# Substitutions in a minibinder against a phasin

An arginine stands out among the methionines, leucines and aromatic rings of a largely helical site on the target, a phasin family protein from *Halomonas caseinilytica*. The starting binder, 64 residues long, laid two helices along this surface.

Target sequence: MQDKMIDAFNEQAREFFTPMRKLNALMLDNMERVTQYQLEAMKRYSQMGTSRLRDASDVSDAESMRDFGTRQVEMMTELSNLMLEDARAMSEMSLRFKSELERLYGESGQTPEAMSEEAGTSGDAGPAKATSQASRKRS

Starting binder: PMEFAKAHVRSDIIIAIGLATRFSKKKKKAGGAKKKELEEIIESLKKIIKTSREFLEELDKEEN

A model of the two together, with the target as the first chain:
């Protein structure tokens, strides 16, 4: 009799913790992707900075100043393009993470209401930690 | 990535100010055509500084 109660408890605990472990794995995977991208971006912008310092060391007359100014325009254009690419990459990583979350709850049979909506109690429970980027009421 | 981009722009402004200061000192010792050339270089650097500051201000608005 006690063995059957212990087995039932253990099975119920497994059913509860398995989705949590998968969620943690997805969160860590997304964090690794974002971190790797940020490091690569930091490298790119730092290399632009050292390139400009080298350009500045070459300025000595009107001709080299004109070259410096031309490269300034080229750099600002490249900077604007990189910032757009970075924004797109961050958006794509966010959408991928959202898609992976949706697939996870579809496999587990858990309703996303516990995660996104706590809305049966949305006025009460509002996930305080998740509202940092949506601290406004409309998010 | 936005903060790294802003840091790059701030660094470029500092570089341009340093160049303008260096050439202003050289202008004091120069005469004739060289002095005129240095004045043109300094004016170009001032324009770069102004444009870069305006760009940085626009980036700050985008975040707010």
């Amino acid at each position: 009799m006690q063995d059957k109660m212990i087995d039932a408890f253990n099975e119920q605990a497994r059913e509860f913790f398995t989705p949590m472990r998968k969620l943690n794995a997805l969160m860590l995977d997304n964090m690794e992707r974002v971190t790797q991208y940020q490091l690569e971006a930091m490298k790119r912008y730092s290399q632009m900075g050292t390139s400009r310092l080298r350009d500045a060391s070459d300025v000595s007359d009107a001709e080299s100043m004109r070259d410096f100014g031309t490269r300034q325009v080229e750099m600002m254009t490249e900077l604007s393009n990189l910032m757009l690419e970075d924004a797109r990459a961050m958006s794509e990583m966010s959408l991928r993470f959202k898609s992976e979350l949706e697939r996870l709850y579809g496999e587990s049979g858990q309703t996303p209401e516990a995660m996104s909506e706590e809305a049966g109690t949305s006025g009460d429970a509002g996930p305080a930690k998740a509202t940092s980027q949506a601290s406004r009421k409309r998010s | 990535p936005m903060e790294f981009a802003k840091a790059h722009v701030r660094s470029d402004i500092i570089i341009a100010i340093g160049l303008a200061t260096r050439f202003s000192k050289k202008k004091k010792k120069a005469g004739g055509a060289k002095k005129k050339e240095l004045e043109e270089i300094i004016e170009s650097l001032k324009k770069i500084i102004k444009t870069s500051r305006e760009f940085l201000e626009e980036l700050d608005k985008e975040e707010n």

Every structure and effect on binding described here was computed, not measured. Substitutions were always in the binder, and each design was compared with the parent sequence, the best found up to that point.

## Design 1: Pro1Val + Asp12Asn

Binder Pro1 touched target Gln38, Ala41, Asp86 and Met90, while Asp12, in the binder's first helix, formed a salt bridge with target Arg52 and a hydrogen bond with target Gln72. The pair was predicted to disfavor complex formation. Valine kept only target Ala41 and Asp86; asparagine kept the hydrogen bond but lost the salt bridge. Binder Ser52 also let go of target Gln72. Removing the charge was one plausible cost.

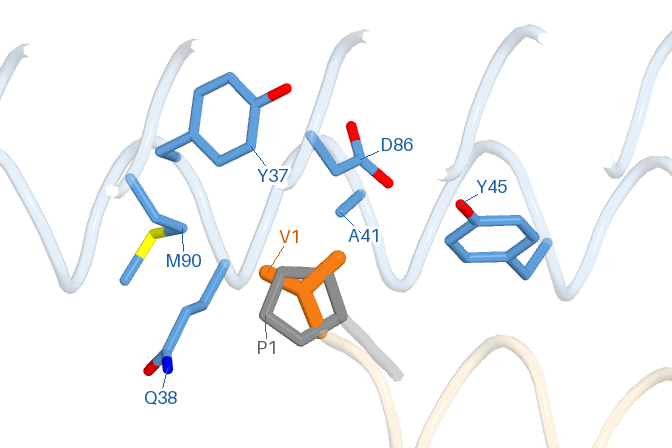
Pro1Val near target Ala41, Asp86 and Met90, with the old side chain gray, the new one orange and target residues blue. The close-ups each come from a single predicted structure, whose polar contacts are dashed; a bond that most other predictions lack is treated as absent in the text.

## Design 2: His8Arg + Phe55Leu

Binder His8 lay against target Met48, Met75 and Leu79 and hydrogen-bonded to the target's Gly49 backbone. Phe55, in the binder's second helix, covered target Met76 and Leu79. The computed effect on binding was strongly detrimental. No reliable complex emerged, although an arginine near target Arg52 could have brought repulsion.

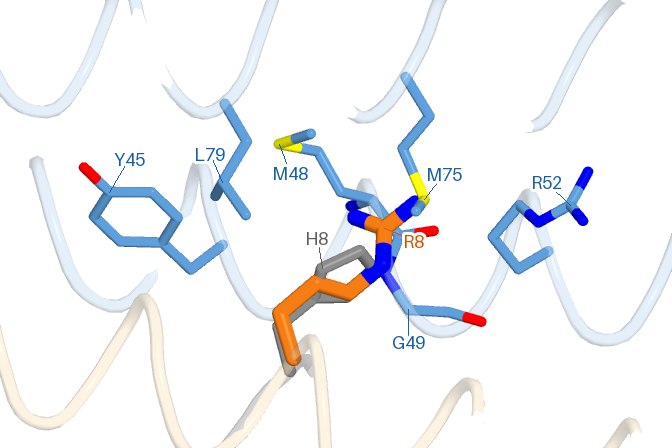
His8Arg, overlaid on the parent's pose, near target Met48, Arg52, Met75 and Leu79.

## Design 3: Phe23Ile + Glu37Leu

Binder Phe23 touched Val59 in a target loop; binder Glu37 met target Asp61 and Ala62, hydrogen-bonding to the latter's backbone. In the model, the pair appeared highly detrimental to binding, and the binder's placement became uncertain. Leucine's side chain cannot make that hydrogen bond, and isoleucine may have lacked the ring's reach.

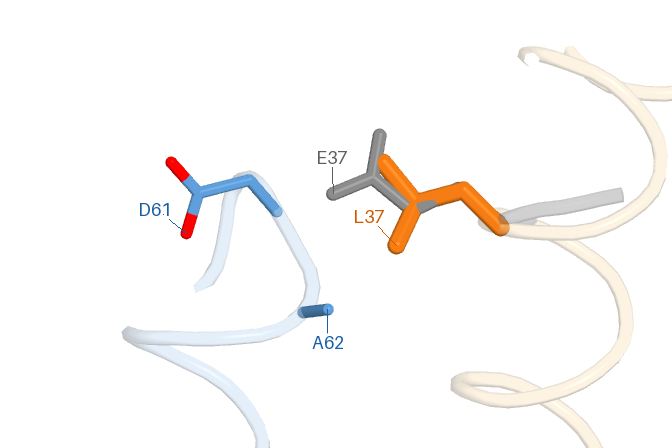
Glu37Leu, overlaid on the parent's pose, beside target Asp61 and Ala62.

## Design 4: Glu37Asp + Ile48Glu

Binder Glu37 reached the backbone of target Ala62, and binder Ile48 rested on target Phe68 and Gln72. These substitutions were predicted to disfavor complex formation strongly. The shorter aspartate held no lasting contact, while the new glutamate gained a salt bridge to target Arg52 and hydrogen bonds with target Gly69 and Gln72. Stripping water from a charge beside target Met65 and Phe68 may have cost more than those bonds repaid.

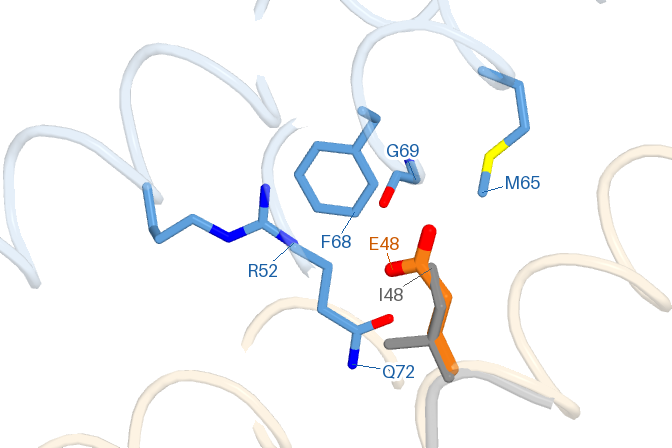
Ile48Glu among target Arg52, Met65, Phe68, Gly69 and Gln72.

## Design 5: Phe23Tyr + Ile48Gln

Binder Phe23 and Ile48 offered nonpolar surfaces to target Val59 and Phe68, respectively. The predicted effect on binding was severely detrimental. No dependable arrangement was found; both substitutions added polar groups where hydrophobic contact was perhaps preferable.

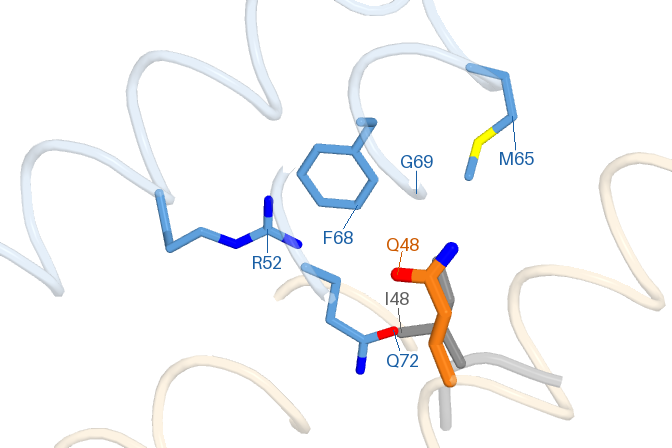
Ile48Gln near target Met65, Phe68 and Gln72.

## Design 6: Arg22Lys + Lys28Ala

Neither Arg22 nor Lys28, both in the binder's first helix, consistently touched the target. The pair appeared beneficial to modelled binding, and this design became the parent sequence. The new lysine only grazed target Val59, and the alanine made no lasting contact. Elsewhere, binder Pro1 gained target Tyr37 and binder Ile15 gained target Arg52, but these shifts did not clearly explain the improvement.

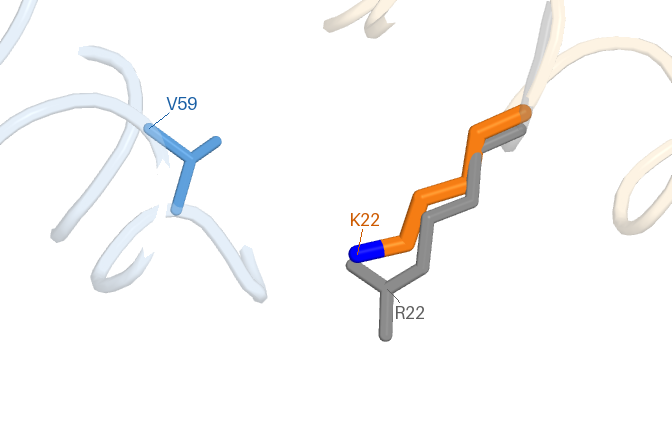
Arg22Lys beside target Val59.

## Design 7: Glu40Asp + Leu45Phe

In the second helix, binder Glu40 had no regular target partner, whereas binder Leu45 sat against target Met65 and Phe68. The pair was expected to disfavor complex formation greatly. The complex could not be modelled with confidence; a bulky ring may have crowded the target helix.

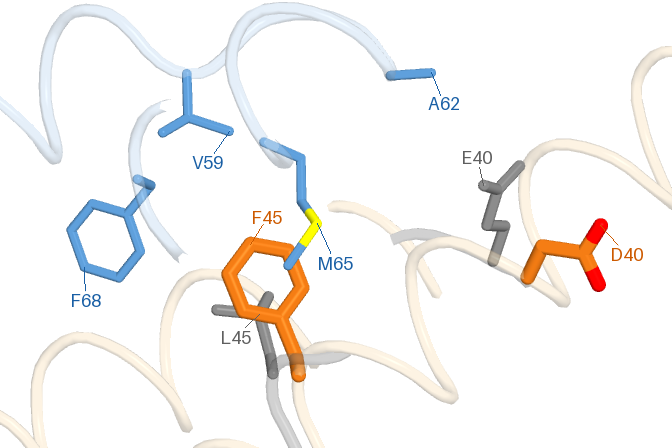
Glu40Asp + Leu45Phe with target Val59, Ala62, Met65 and Phe68.

## Design 8: Phe4Tyr + Ala5Phe

Binder Phe4 nestled among target Gln38, Ala41, Met42 and Tyr45, and binder Ala5 met target Tyr45 and Met83. The modelled effect on binding was strongly detrimental. With no trustworthy structure to inspect, a buried hydroxyl and an oversized ring both remained possible causes.

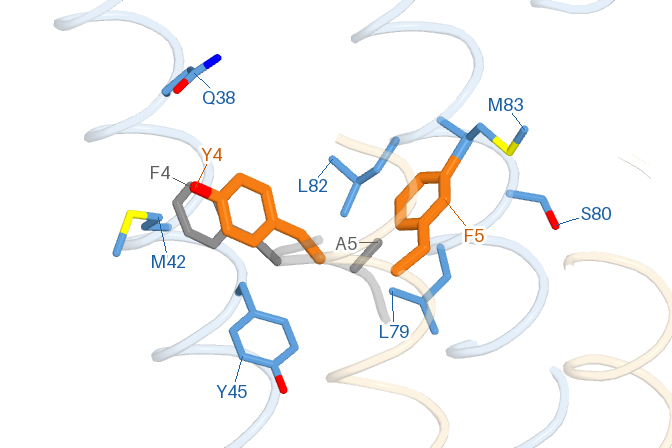
Phe4Tyr + Ala5Phe near target Met42, Tyr45, Leu79 and Met83.

## Design 9: Pro1Ile + Asp12His

Binder Pro1 touched target Tyr37, Ala41, Asp86 and Met90; binder Asp12 engaged target Arg52, Gln72 and Met75. The pair appeared very detrimental to predicted binding and left the binding mode unresolved. Histidine, usually neutral, was probably a poor replacement for a carboxylate facing arginine.

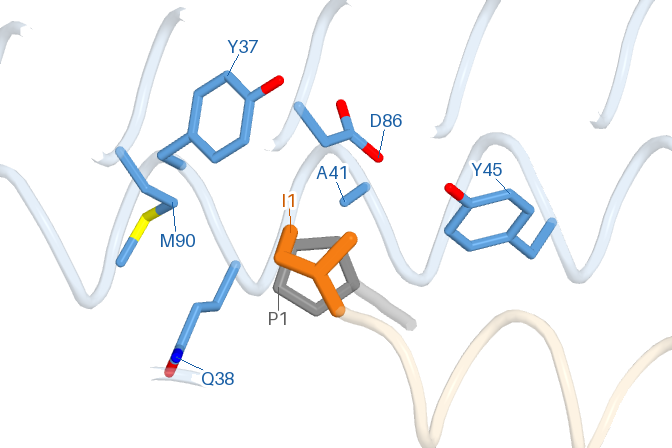
Pro1Ile near target Tyr37, Ala41, Asp86 and Met90.

## Design 10: Ser44Phe + Leu45Phe

Binder Ser44 and Leu45 both touched target Met65, the leucine also reaching target Phe68. By prediction, the pair strongly disfavored complex formation. Binder Phe44 met target Gly69 and Thr70, and binder Phe45 met target Met65, Phe68 and Gly69. Far away, binder Pro1 lost target Tyr37, Asp86 and Met90, suggesting that the added bulk displaced the whole binder.

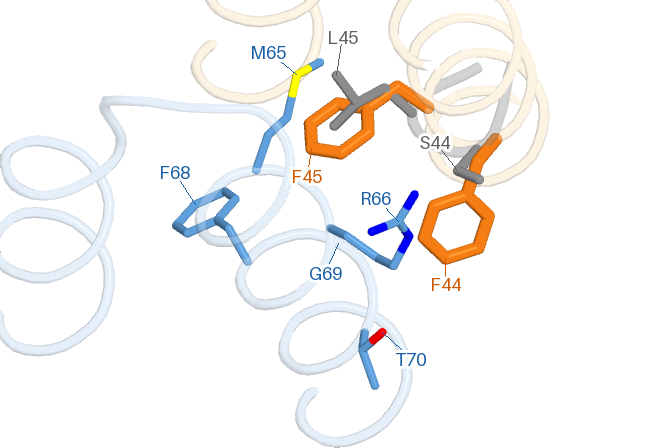
Ser44Phe + Leu45Phe near target Met65, Phe68, Gly69 and Thr70, with the parent overlaid on the new pose.

## Design 11: Asp12Gly + Leu19Tyr

Binder Asp12 paired with target Arg52, and binder Leu19, two turns along, contacted target Ala56 and Phe68. The computed effect on binding was severely detrimental, and no convincing complex formed. Glycine removes the charge and tends to loosen helices, while tyrosine may have fitted the leucine's nonpolar space badly.

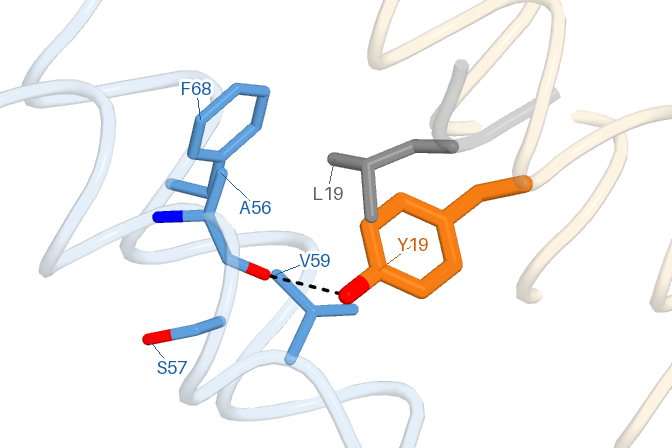
Leu19Tyr near target Ala56, Val59 and Phe68.

## Design 12: Ala5Pro + Leu45Ala

Binder Ala5 faced target Tyr45 and Met83, and binder Leu45 faced target Met65 and Phe68. The pair appeared beneficial to predicted binding and joined the parent sequence. Proline, often tolerated near a helix's start, kept alanine's partners. Binder Ala45 merely brushed target Met65, while binder Leu19 gained target Val59 and Met65. The smaller side chain may have let this end settle closer, although binder Pro1 lost contacts at the other.

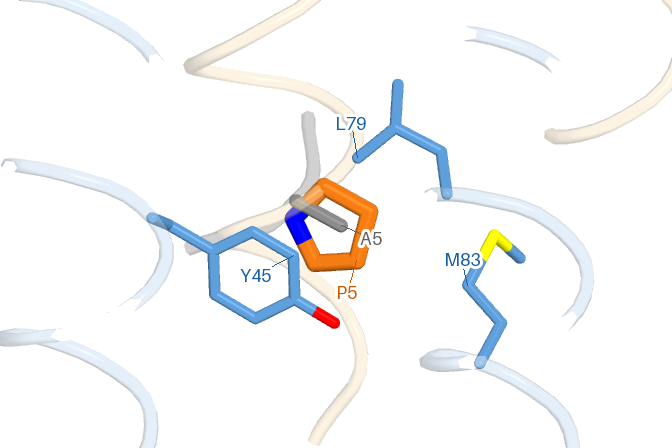
Ala5Pro beside target Tyr45, Leu79 and Met83.

## Design 13: Asp12Tyr + Phe55Leu

Binder Asp12 bridged to target Arg52 and touched target Met75; binder Phe55 lay on target Met76 and Leu79. The pair was predicted to disfavor complex formation heavily. The new contacts could not be assigned reliably, but exchanging a small acid for a large neutral ring was a likely liability.

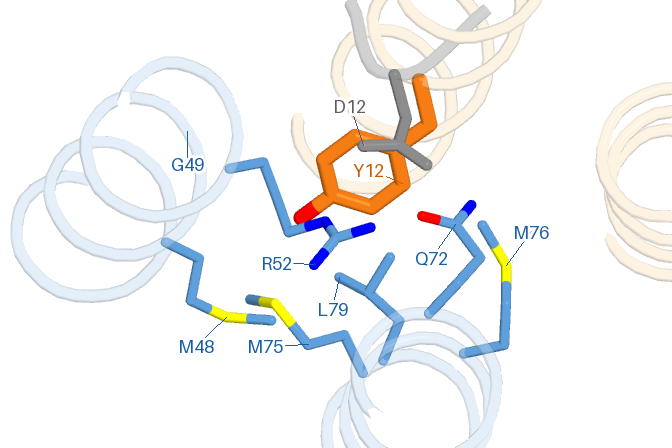
Asp12Tyr near target Arg52, Gln72 and Met75.

## Design 14: Lys22Glu + Phe55Arg

Binder Lys22 skimmed target Val59, and binder Phe55 covered target Met76 and Leu79. The predicted effect on binding was roughly neutral, so the parent sequence stayed. Glutamate found no stable partner, arginine hydrogen-bonded to target Ser80, and binder Val9 and Pro5 picked up target Met76 and Leu79, respectively. Those contacts may have compensated for the missing ring.

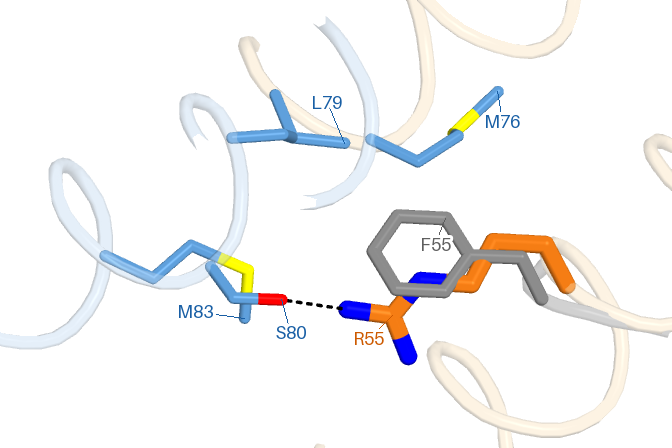
Phe55Arg near target Met76, Leu79, Ser80 and Met83.

## Design 15: Asp12Leu + Lys22Val

Binder Asp12 held the salt bridge to target Arg52, while binder Lys22 lay just within reach of target Val59. The pair appeared highly detrimental to computed binding and gave no credible docked structure. Leucine resembles aspartate in shape, which pointed toward lost charge as the trouble.

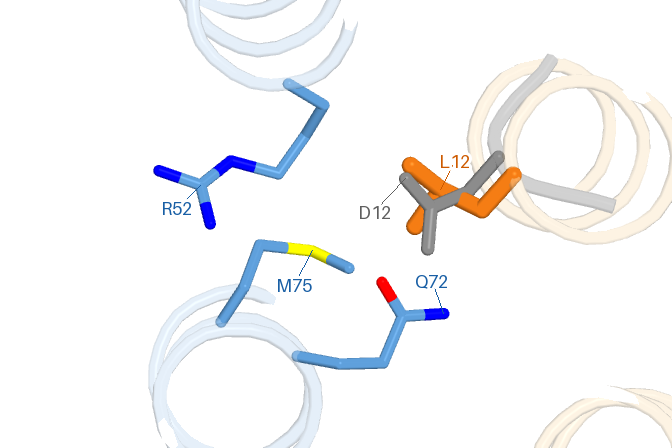
Asp12Leu among target Arg52, Gln72 and Met75.

## Design 16: His8Val + Asp12Glu

Binder His8 contacted target Met48, Met75 and Leu79, and binder Asp12 contacted target Arg52 and Met75. The pair was predicted to favor complex formation and was carried into the parent sequence. Valine settled against target Tyr45 and Leu79, while glutamate preserved the salt bridge and the methionine contact. A nonpolar side chain may have suited this greasy patch, or the longer acid may have reached the arginine more comfortably.

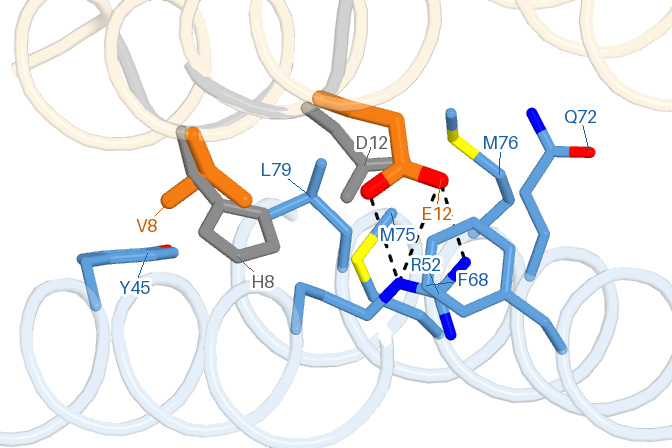
His8Val + Asp12Glu near target Tyr45, Arg52, Met75 and Leu79.

## Design 17: Glu12Ile + Ile41Met

Binder Glu12 paired with target Arg52, and binder Ile41 rested on target Asp61, Ala62 and Met65. The modelled effect on binding was detrimental. The new isoleucine touched target Gln72 and Met75 without a salt bridge, and binder Ser52 lost its hydrogen bond to target Gln72. Methionine added target Ser60, probably too little to offset those losses.

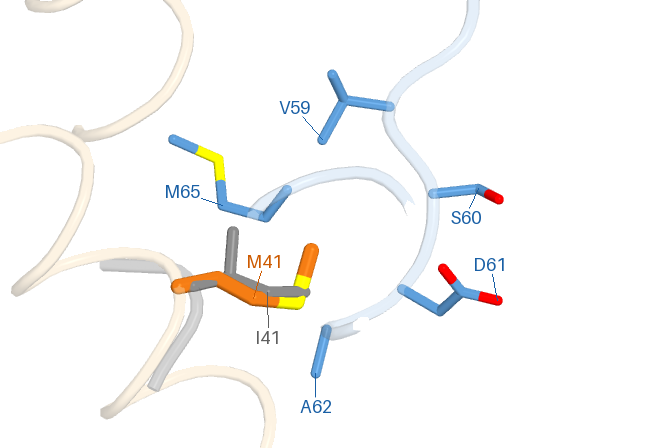
Ile41Met beside target Ser60, Asp61, Ala62 and Met65.

## Design 18: Phe23Tyr + Ala45Phe

Binder Phe23 lay against target Val59 and Ser60, and binder Ala45 scarcely reached target Met65. The pair appeared detrimental to predicted binding and was not kept. Tyrosine hydrogen-bonded to the target's Val59 backbone. Binder Phe45 took up target Val59, Met65 and Phe68, exactly the partners that binder Leu19 lost, so the ring seemed to displace existing packing.

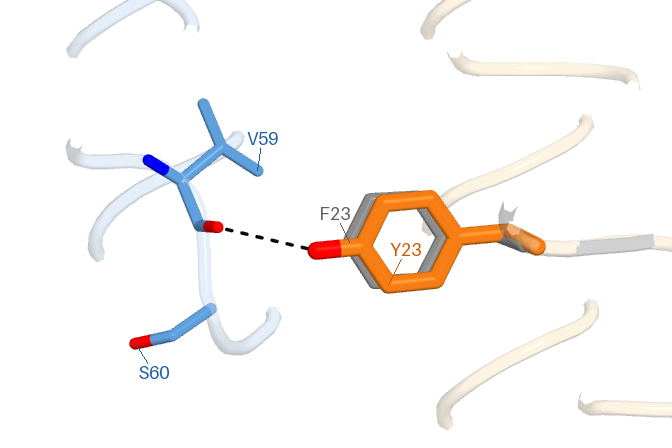
Phe23Tyr beside target Val59 and Ser60.

## What this target wants from a binder

Design 16 was the best overall, with a confidently modelled interface and far better predicted binding than the start. It carried Ala5Pro + His8Val + Asp12Glu + Arg22Lys + Lys28Ala + Leu45Ala.

Final binder: PMEFPKAVVRSEIIIAIGLATKFSKKKAKAGGAKKKELEEIIESAKKIIKTSREFLEELDKEEN

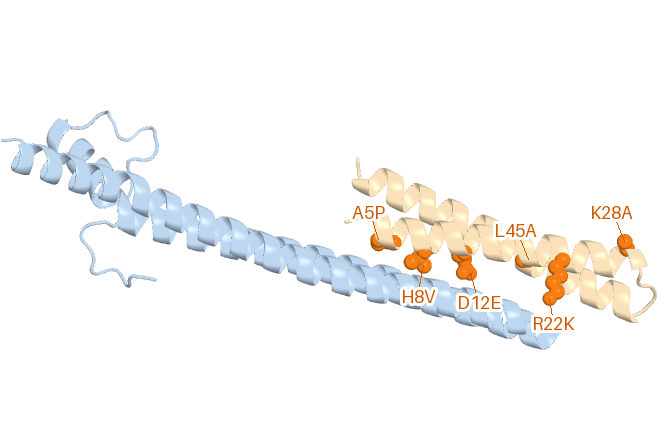
The final complex, with the target pale blue, the binder pale orange and side chains that differ from the start as orange spheres.

Substitutions came in pairs, so lessons about single positions remained inferences. Most consistently, the predictions favored an acid at binder position 12, opposite target Arg52: every design lacking it fared worse.

Around that salt bridge, they favored nonpolar packing. Binder Phe4, Pro5 and Val8 gathered around target Tyr45; binder Ile15, Leu19 and Phe23 followed the target from Leu53 to its Val59 loop; and binder Ile41 and Ile48 covered target Met65 and Phe68. Binder Glu37 and Ser52 supplied hydrogen bonds to target Ala62 and Gln72. Binder position 55 seemed more flexible, accepting arginine in one pairing, although both designs with leucine there fared badly.

The predictions favored keeping binder positions 5, 8 and 45 compact and nonpolar. They argued against phenylalanine at 45, polar groups at 48, replacing the phenylalanine at 23 or the glutamate at 37, and giving up the negative charge at 12.